# Mutating a minibinder against a pyridoxamine 5'-phosphate oxidase domain protein

The target is a pyridoxamine 5'-phosphate oxidase N-terminal domain-containing protein from Actinomycetes.

Target sequence: MLTDADRALLSRPLHAYVATVAKPDRLPAPRPVWFDLTPEGDIQIFSTPTTARVARLRAVPRATAVVATPIGEPEHWVAVEGDVTLHDEGASELAAKLAHRYWGEELDAAHAAVVDEWLRSELVRIAIHPTAVKRFAD

Starting binder sequence: MEEIKKAFKEVEKDPTSLEKAQELYNALDDFQFYSSDPEDILEYQYYEKEFYKRFPDLRKKVYN

Computed backbone of the complex, before any changes:
């Protein structure tokens, strides 16, 4: 499903553009998010349980995610379509891991305050289990 | 952030308006969480929590 090259791309602190299924008369709206790739090849993100994204996923547990190299690098993108599961466990740990990965190992006071608020909050871990993968690589 | 703050004030002024609640919900859904300054992220989390806490019946009626 995912190649070694895909896994290398998905191991970088890039944005995943994630779309969920909206009501029939609305287009899907991809959003840039932080993500982690598990050893099993799942894409996981976190959210608070009250967001529109989580509500859409509870209704239709399917998502797409696209990750691409930044402008100025050889083109490589990976597009995943998958089944979603929602989990309470591991959500706070994922949020903290991603904050250090994307903002850096040493957080300034302002970023640390955001992480502190997340750790006091109810969070959900969203796991996207790939069922189809498309890619392009130079 | 200004769109969220404005929409929240409109719901406070008319807490029975589904139209105003929908506008707030859409503004929250449009927030660019991972590209925003940390102060804006904290404000977003405040308003998102307050909408759910103070107007739970309206929150249940908005379209996802």

All structures and binding effects described here are predicted by computation, not measured.

## 1. Y25Q

The starting binder is the first template, meaning the best design so far. What does Y25Q do to it?

Predicted affinity decreases. Tyr25, in the binder's second helix, rests against target Ala52, which glutamine only grazes. Binder Asp29 also loses its salt bridge to target Arg31. A flexible amide probably covers alanine's methyl group less well than a ring. The template keeps Tyr25.

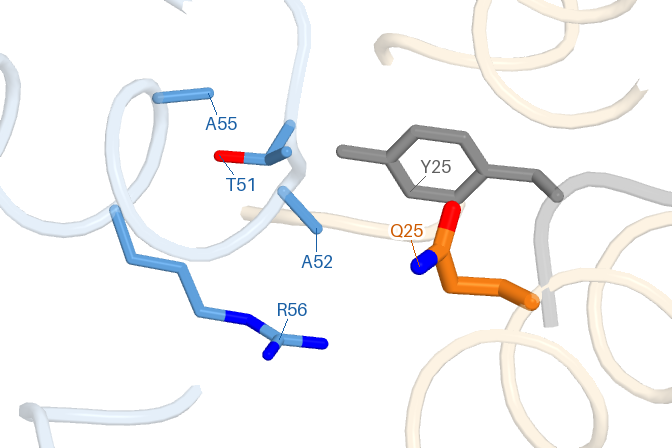
Y25Q beside target Thr51, Ala52, Ala55 and Arg56, with the old side chain gray, the new one orange and target residues blue. Throughout, dashed lines are the polar contacts of just the one model drawn; the description keeps to bonds found in a majority of the models.

## 2. K49L

What happens when K49L removes a charge from the third helix?

Predicted affinity holds steady, so the template stands. Lys49 forms a salt bridge with target Glu117 and a hydrogen bond with target Ser121, whereas leucine finds no lasting partner. New hydrogen bonds from binder Glu48 to target Thr48 and the Thr51 backbone may compensate.

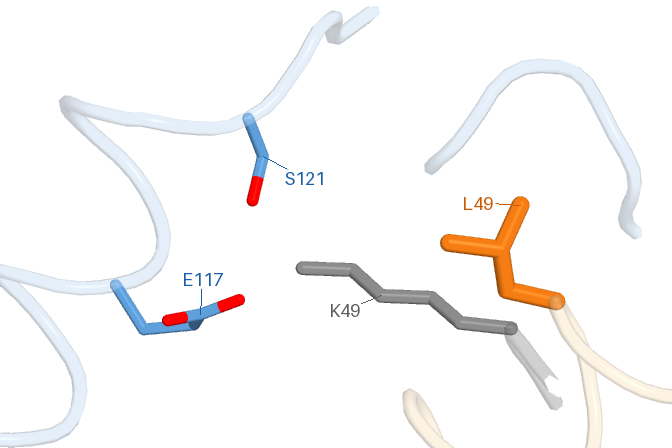
K49L with target Glu117 and Ser121.

## 3. R59K

How does R59K, in the fourth helix, affect binding?

Predicted affinity decreases sharply, and the mutation is dropped. Arg59 hydrogen-bonds to the backbone of target Thr50. The lysine design cannot be placed reliably on the target, so its contacts are unknown, but positive charge alone seems insufficient here.

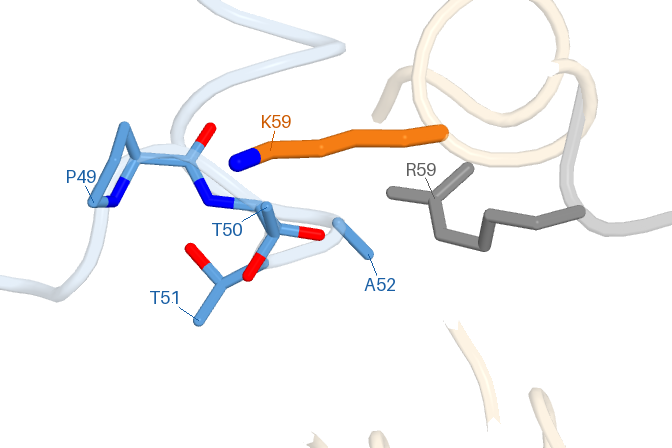
R59K, overlaid on the template's pose, near target Pro49, Thr50, Thr51 and Ala52.

## 4. Q45L

What follows from Q45L in the third helix?

Predicted affinity increases greatly, and this design becomes the template. Gln45 hydrogen-bonds to target Trp118; leucine instead lies against target Glu117. Binder Phe33 gains packing with target Trp34 and Phe46, and binder Glu48 gains a hydrogen bond to target Thr48. Leucine may suit the nonpolar stem of Glu117 and help the wider interface settle.

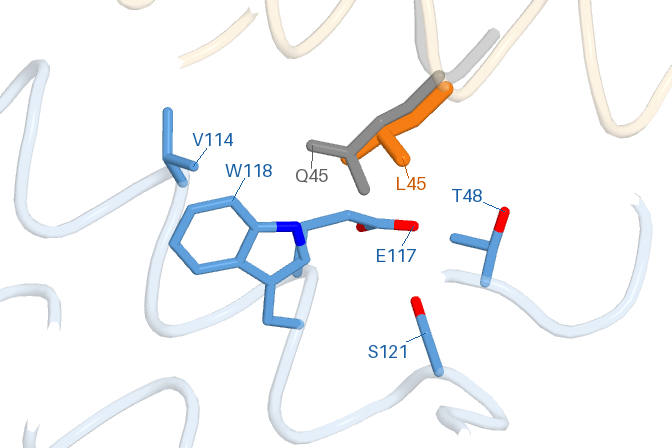
Q45L among target Val114, Glu117, Trp118 and Ser121.

## 5. E48N

Does E48N, one helical turn further along, make a difference?

There is little change in predicted affinity, and Glu48 stays. Glutamate touches target Thr48 and hydrogen-bonds to both it and Thr50. The shorter, neutral asparagine keeps only the Thr50 bond, suggesting that neither the charge nor the Thr48 contact is essential.

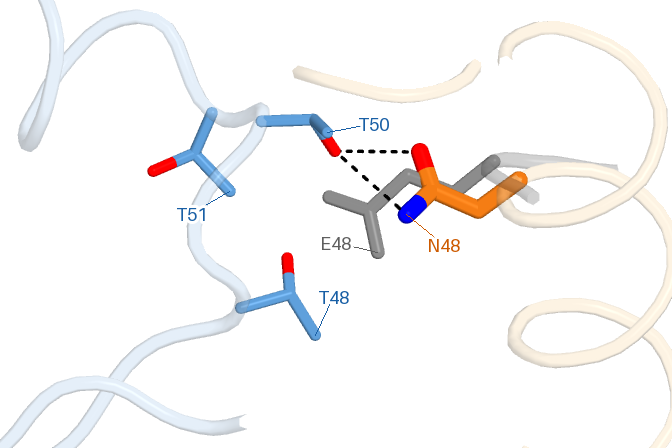
E48N near target Thr48, Thr50 and Thr51.

## 6. I41T

How does the template respond to I41T in the third helix?

Its predicted affinity decreases, so Ile41 remains. Isoleucine nestles against target Trp103 and Val114, but threonine reaches only Val114. A smaller, more polar side chain probably fills this hydrophobic patch less well, though contacts also shift at binder Phe33 and Tyr34.

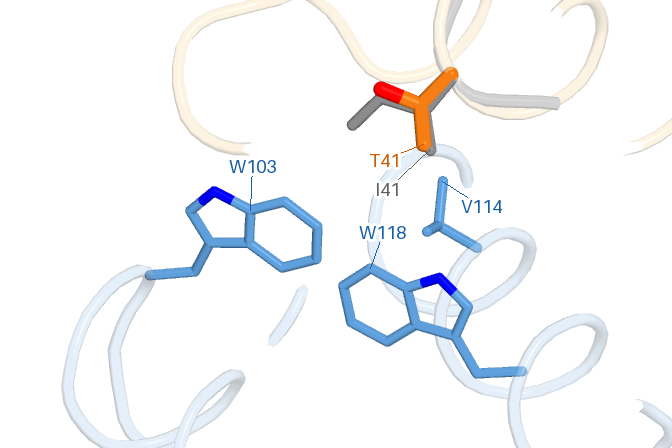
I41T with target Trp103, Val114 and Trp118.

## 7. R59Y

What if R59Y puts a ring in the fourth helix?

A large decrease in predicted affinity rules it out. Like arginine, tyrosine hydrogen-bonds to the backbone of target Thr50, and it even adds packing there, so local contacts do not explain the result. Farther away, binder Phe33 loses target Trp34 and Phe46, perhaps because the binder sits differently.

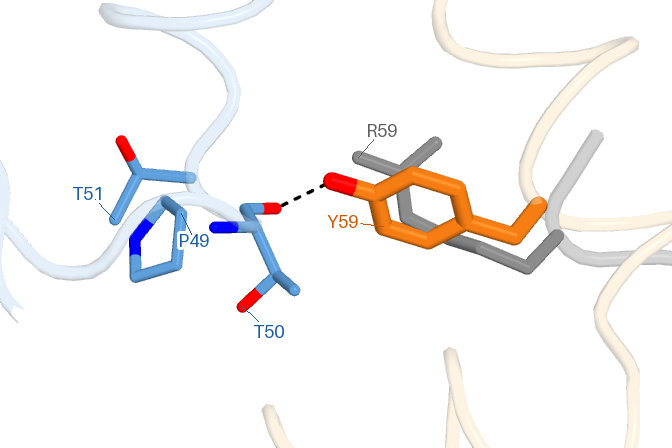
R59Y beside target Pro49, Thr50 and Thr51.

## 8. Y25T

What is the effect of Y25T, which keeps a hydroxyl on a smaller side chain?

Predicted affinity decreases, leaving the template as it is. Threonine fails to maintain tyrosine's contact with target Ala52, and binder Tyr63 loses its hold on target Lys23 and Asp25. A hydroxyl apparently cannot stand in for the ring.

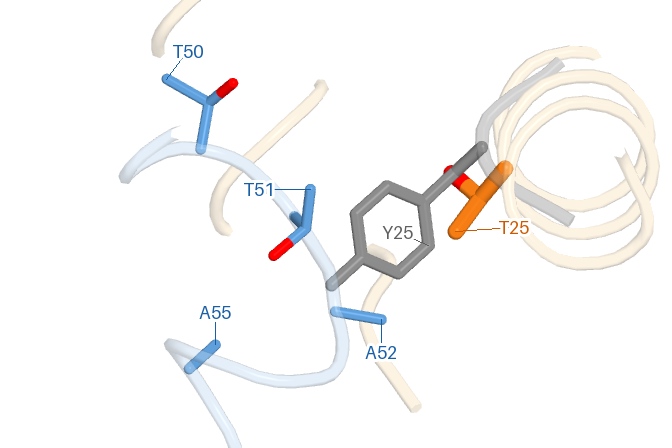
Y25T near target Thr50, Thr51, Ala52 and Ala55.

## 9. E48Q

E48Q removes a charge while preserving length. What results?

The design is about level with the template in predicted affinity and is not adopted. Glutamine retains the packing and hydrogen bond with target Thr48 but loses the bond to Thr50. Together with E48N, this suggests that bonding to either threonine suffices.

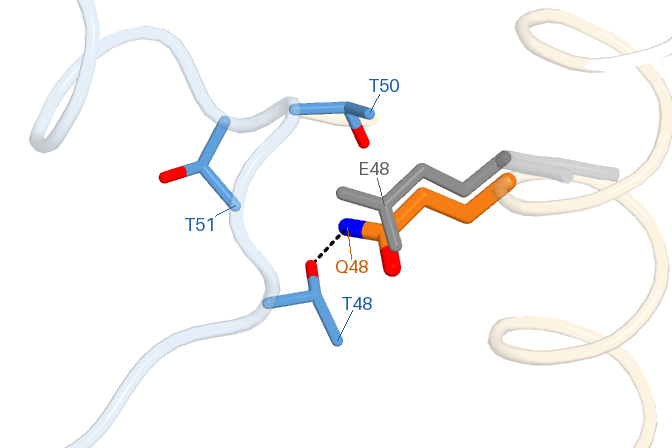
E48Q with target Thr48, Thr50 and Thr51.

## 10. Q32S

What does Q32S do in the loop after the second helix?

Predicted affinity stays about the same, and Gln32 is retained. Glutamine only brushes target Arg31 and Pro32, and serine makes no persistent contact, so there is probably little to lose.

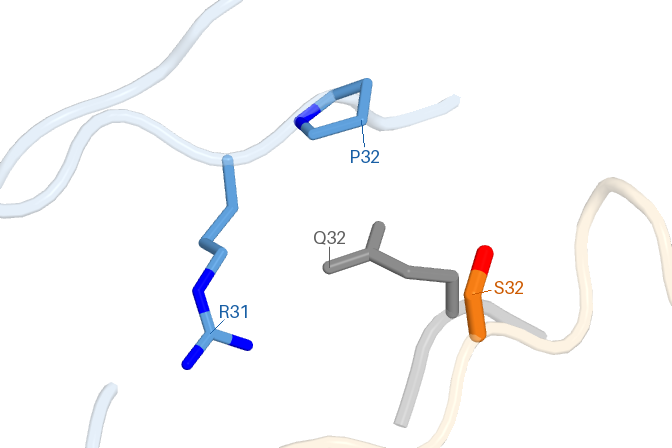
Q32S beside target Arg31 and Pro32.

## 11. Y25R

How does the binder fare when Y25R introduces a positive charge?

Predicted affinity decreases steeply, and the design is set aside. In place of a ring against target Ala52, it has an arginine close to target Arg26. Repulsion between like charges probably compounds the lost packing.

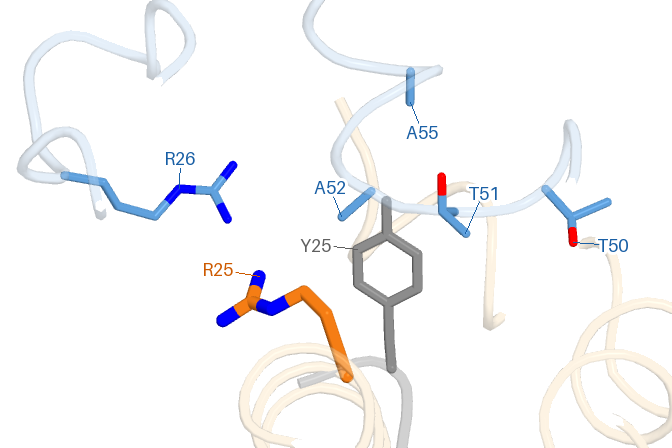
Y25R with target Arg26, Ala52 and Ala55.

## 12. D30A

What comes of D30A in the second helix?

Predicted affinity is essentially unchanged, and the template keeps Asp30. Aspartate forms a salt bridge with target Arg31, which alanine scarcely reaches. The bridge may contribute little overall, since pairing charges costs them favorable interactions with water.

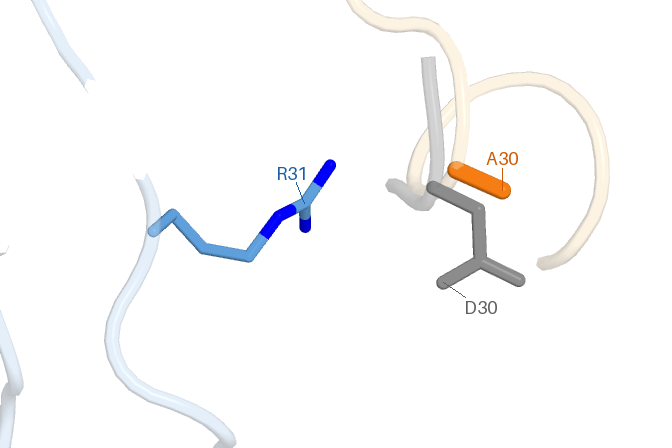
D30A next to target Arg31.

## 13. L45V

What happens when L45V exchanges one hydrophobic residue for another?

The result is a large decrease in predicted affinity, so Leu45 stays. Both residues contact target Glu117, but with valine, binder Phe33 loses target Trp34 and Phe46, the contacts that arrive with Q45L. Leucine's reach and shape therefore seem to matter beyond hydrophobicity alone.

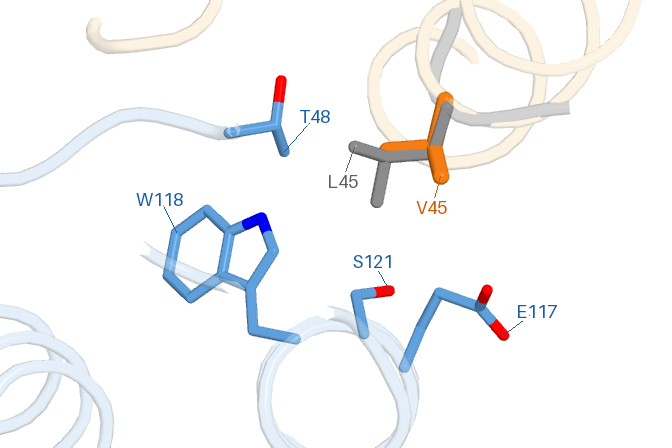
L45V among target Thr48, Glu117, Trp118 and Ser121.

## 14. Y25A

Y25A trims the side chain to a methyl group. What is the outcome?

Predicted affinity decreases, and the mutation is discarded. Alanine loses tyrosine's packing against target Ala52. Binder Tyr63 trades target Lys23 and Asp25 for Thr51, Ala52 and Ala55, which apparently does not make up for the missing ring.

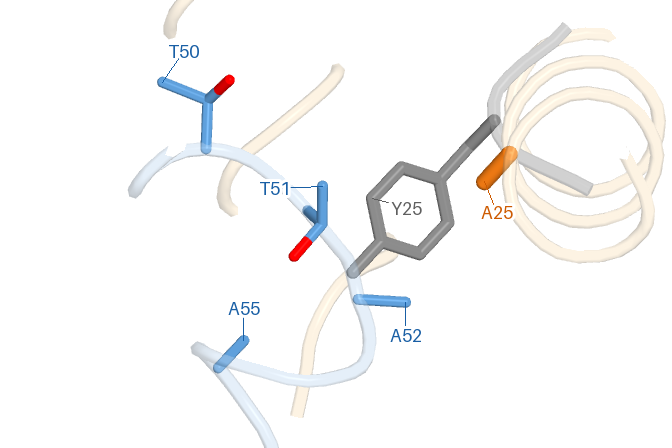
Y25A near target Thr50, Thr51, Ala52 and Ala55.

## 15. Y25F

What if Y25F removes only the hydroxyl?

Predicted affinity increases, and Y25F joins Q45L in the template. Phenylalanine sits against target Ala52 just as tyrosine does, so the contacts do not account for the gain. One possibility is that it keeps the ring's packing without the cost of partly burying a hydroxyl.

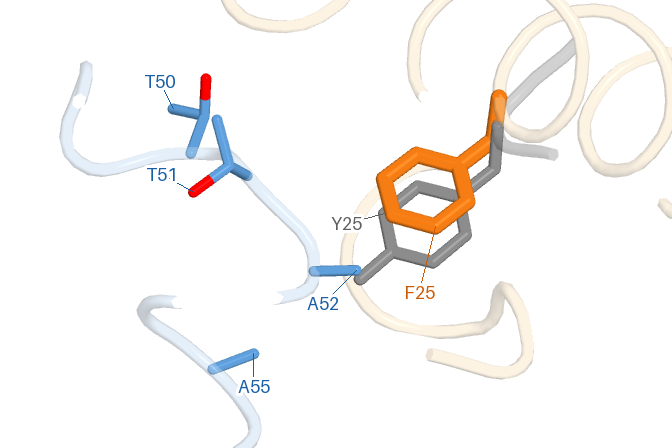
Y25F beside target Thr50, Thr51, Ala52 and Ala55.

## 16. Y34V

How does Y34V, in the loop between the second and third helices, compare?

It brings an increase in predicted affinity and is carried into the template. Valine preserves tyrosine's contacts with target Pro32, Val33 and Trp34 and adds His15. Binder Leu45 also gains packing against target Trp118. The compact side chain may let the loop fit more closely.

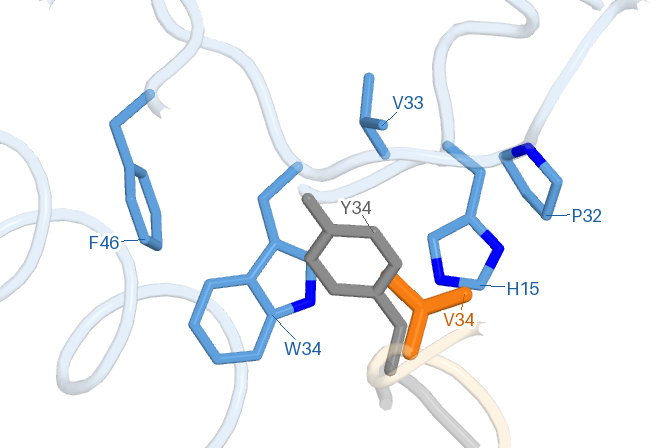
Y34V with target His15, Pro32, Val33, Trp34 and Phe46.

## 17. L45N

What does L45N, a polar replacement of similar size, do to this template?

Predicted affinity decreases, so leucine is kept. Leu45 presses against target Glu117 and Trp118, while asparagine only skims them. The lost nonpolar packing probably outweighs a salt bridge gained between binder Asp29 and target Arg56.

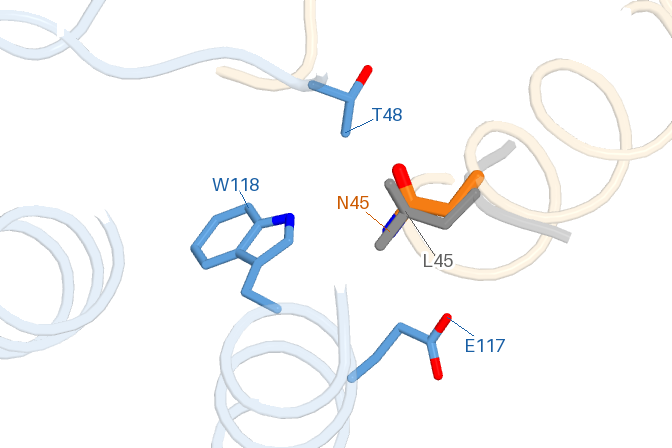
L45N near target Thr48, Glu117 and Trp118.

## What this target wants from a binder

Design 16 is the best overall. It carries Y25F, Y34V and Q45L, with a confidently modelled interface and a predicted affinity far above that of the starting binder.

Final binder sequence: MEEIKKAFKEVEKDPTSLEKAQELFNALDDFQFVSSDPEDILEYLYYEKEFYKRFPDLRKKVYN

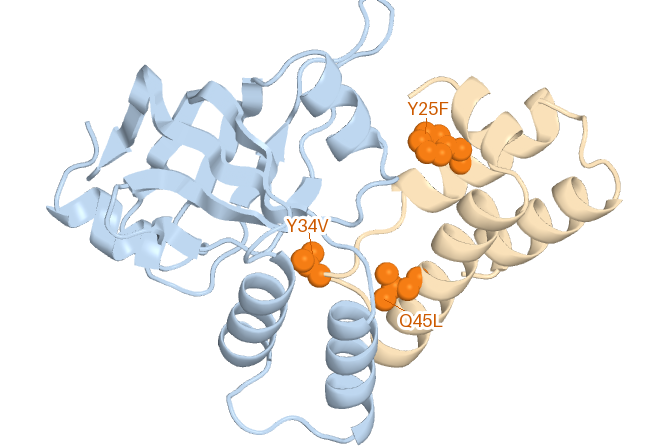
The final complex, with the target pale blue, the binder pale orange and the side chains changed by Y25F, Y34V and Q45L as orange spheres.

The predictions favor nonpolar side chains of particular shapes. On the binder, these are leucine at 45 against target Glu117 and Trp118, phenylalanine at 25 over target Ala52, valine at 34 beside target His15 and Pro32 to Trp34, and isoleucine at 41 against target Trp103 and Val114. They also favor keeping binder Arg59 at the backbone of target Thr50. Binder Phe33 often loses contacts in poorer designs, but it does so in some neutral ones too and is never mutated, so its importance remains an inference.

Binder positions 30, 32, 48 and 49 tolerate the individual mutations tried, even when a salt bridge disappears, although only polar residues are tested at 48. The predictions argue against removing the ring at 25, especially for a positive charge near target Arg26, and against threonine at 41, valine or an amide at 45, and lysine or tyrosine at 59.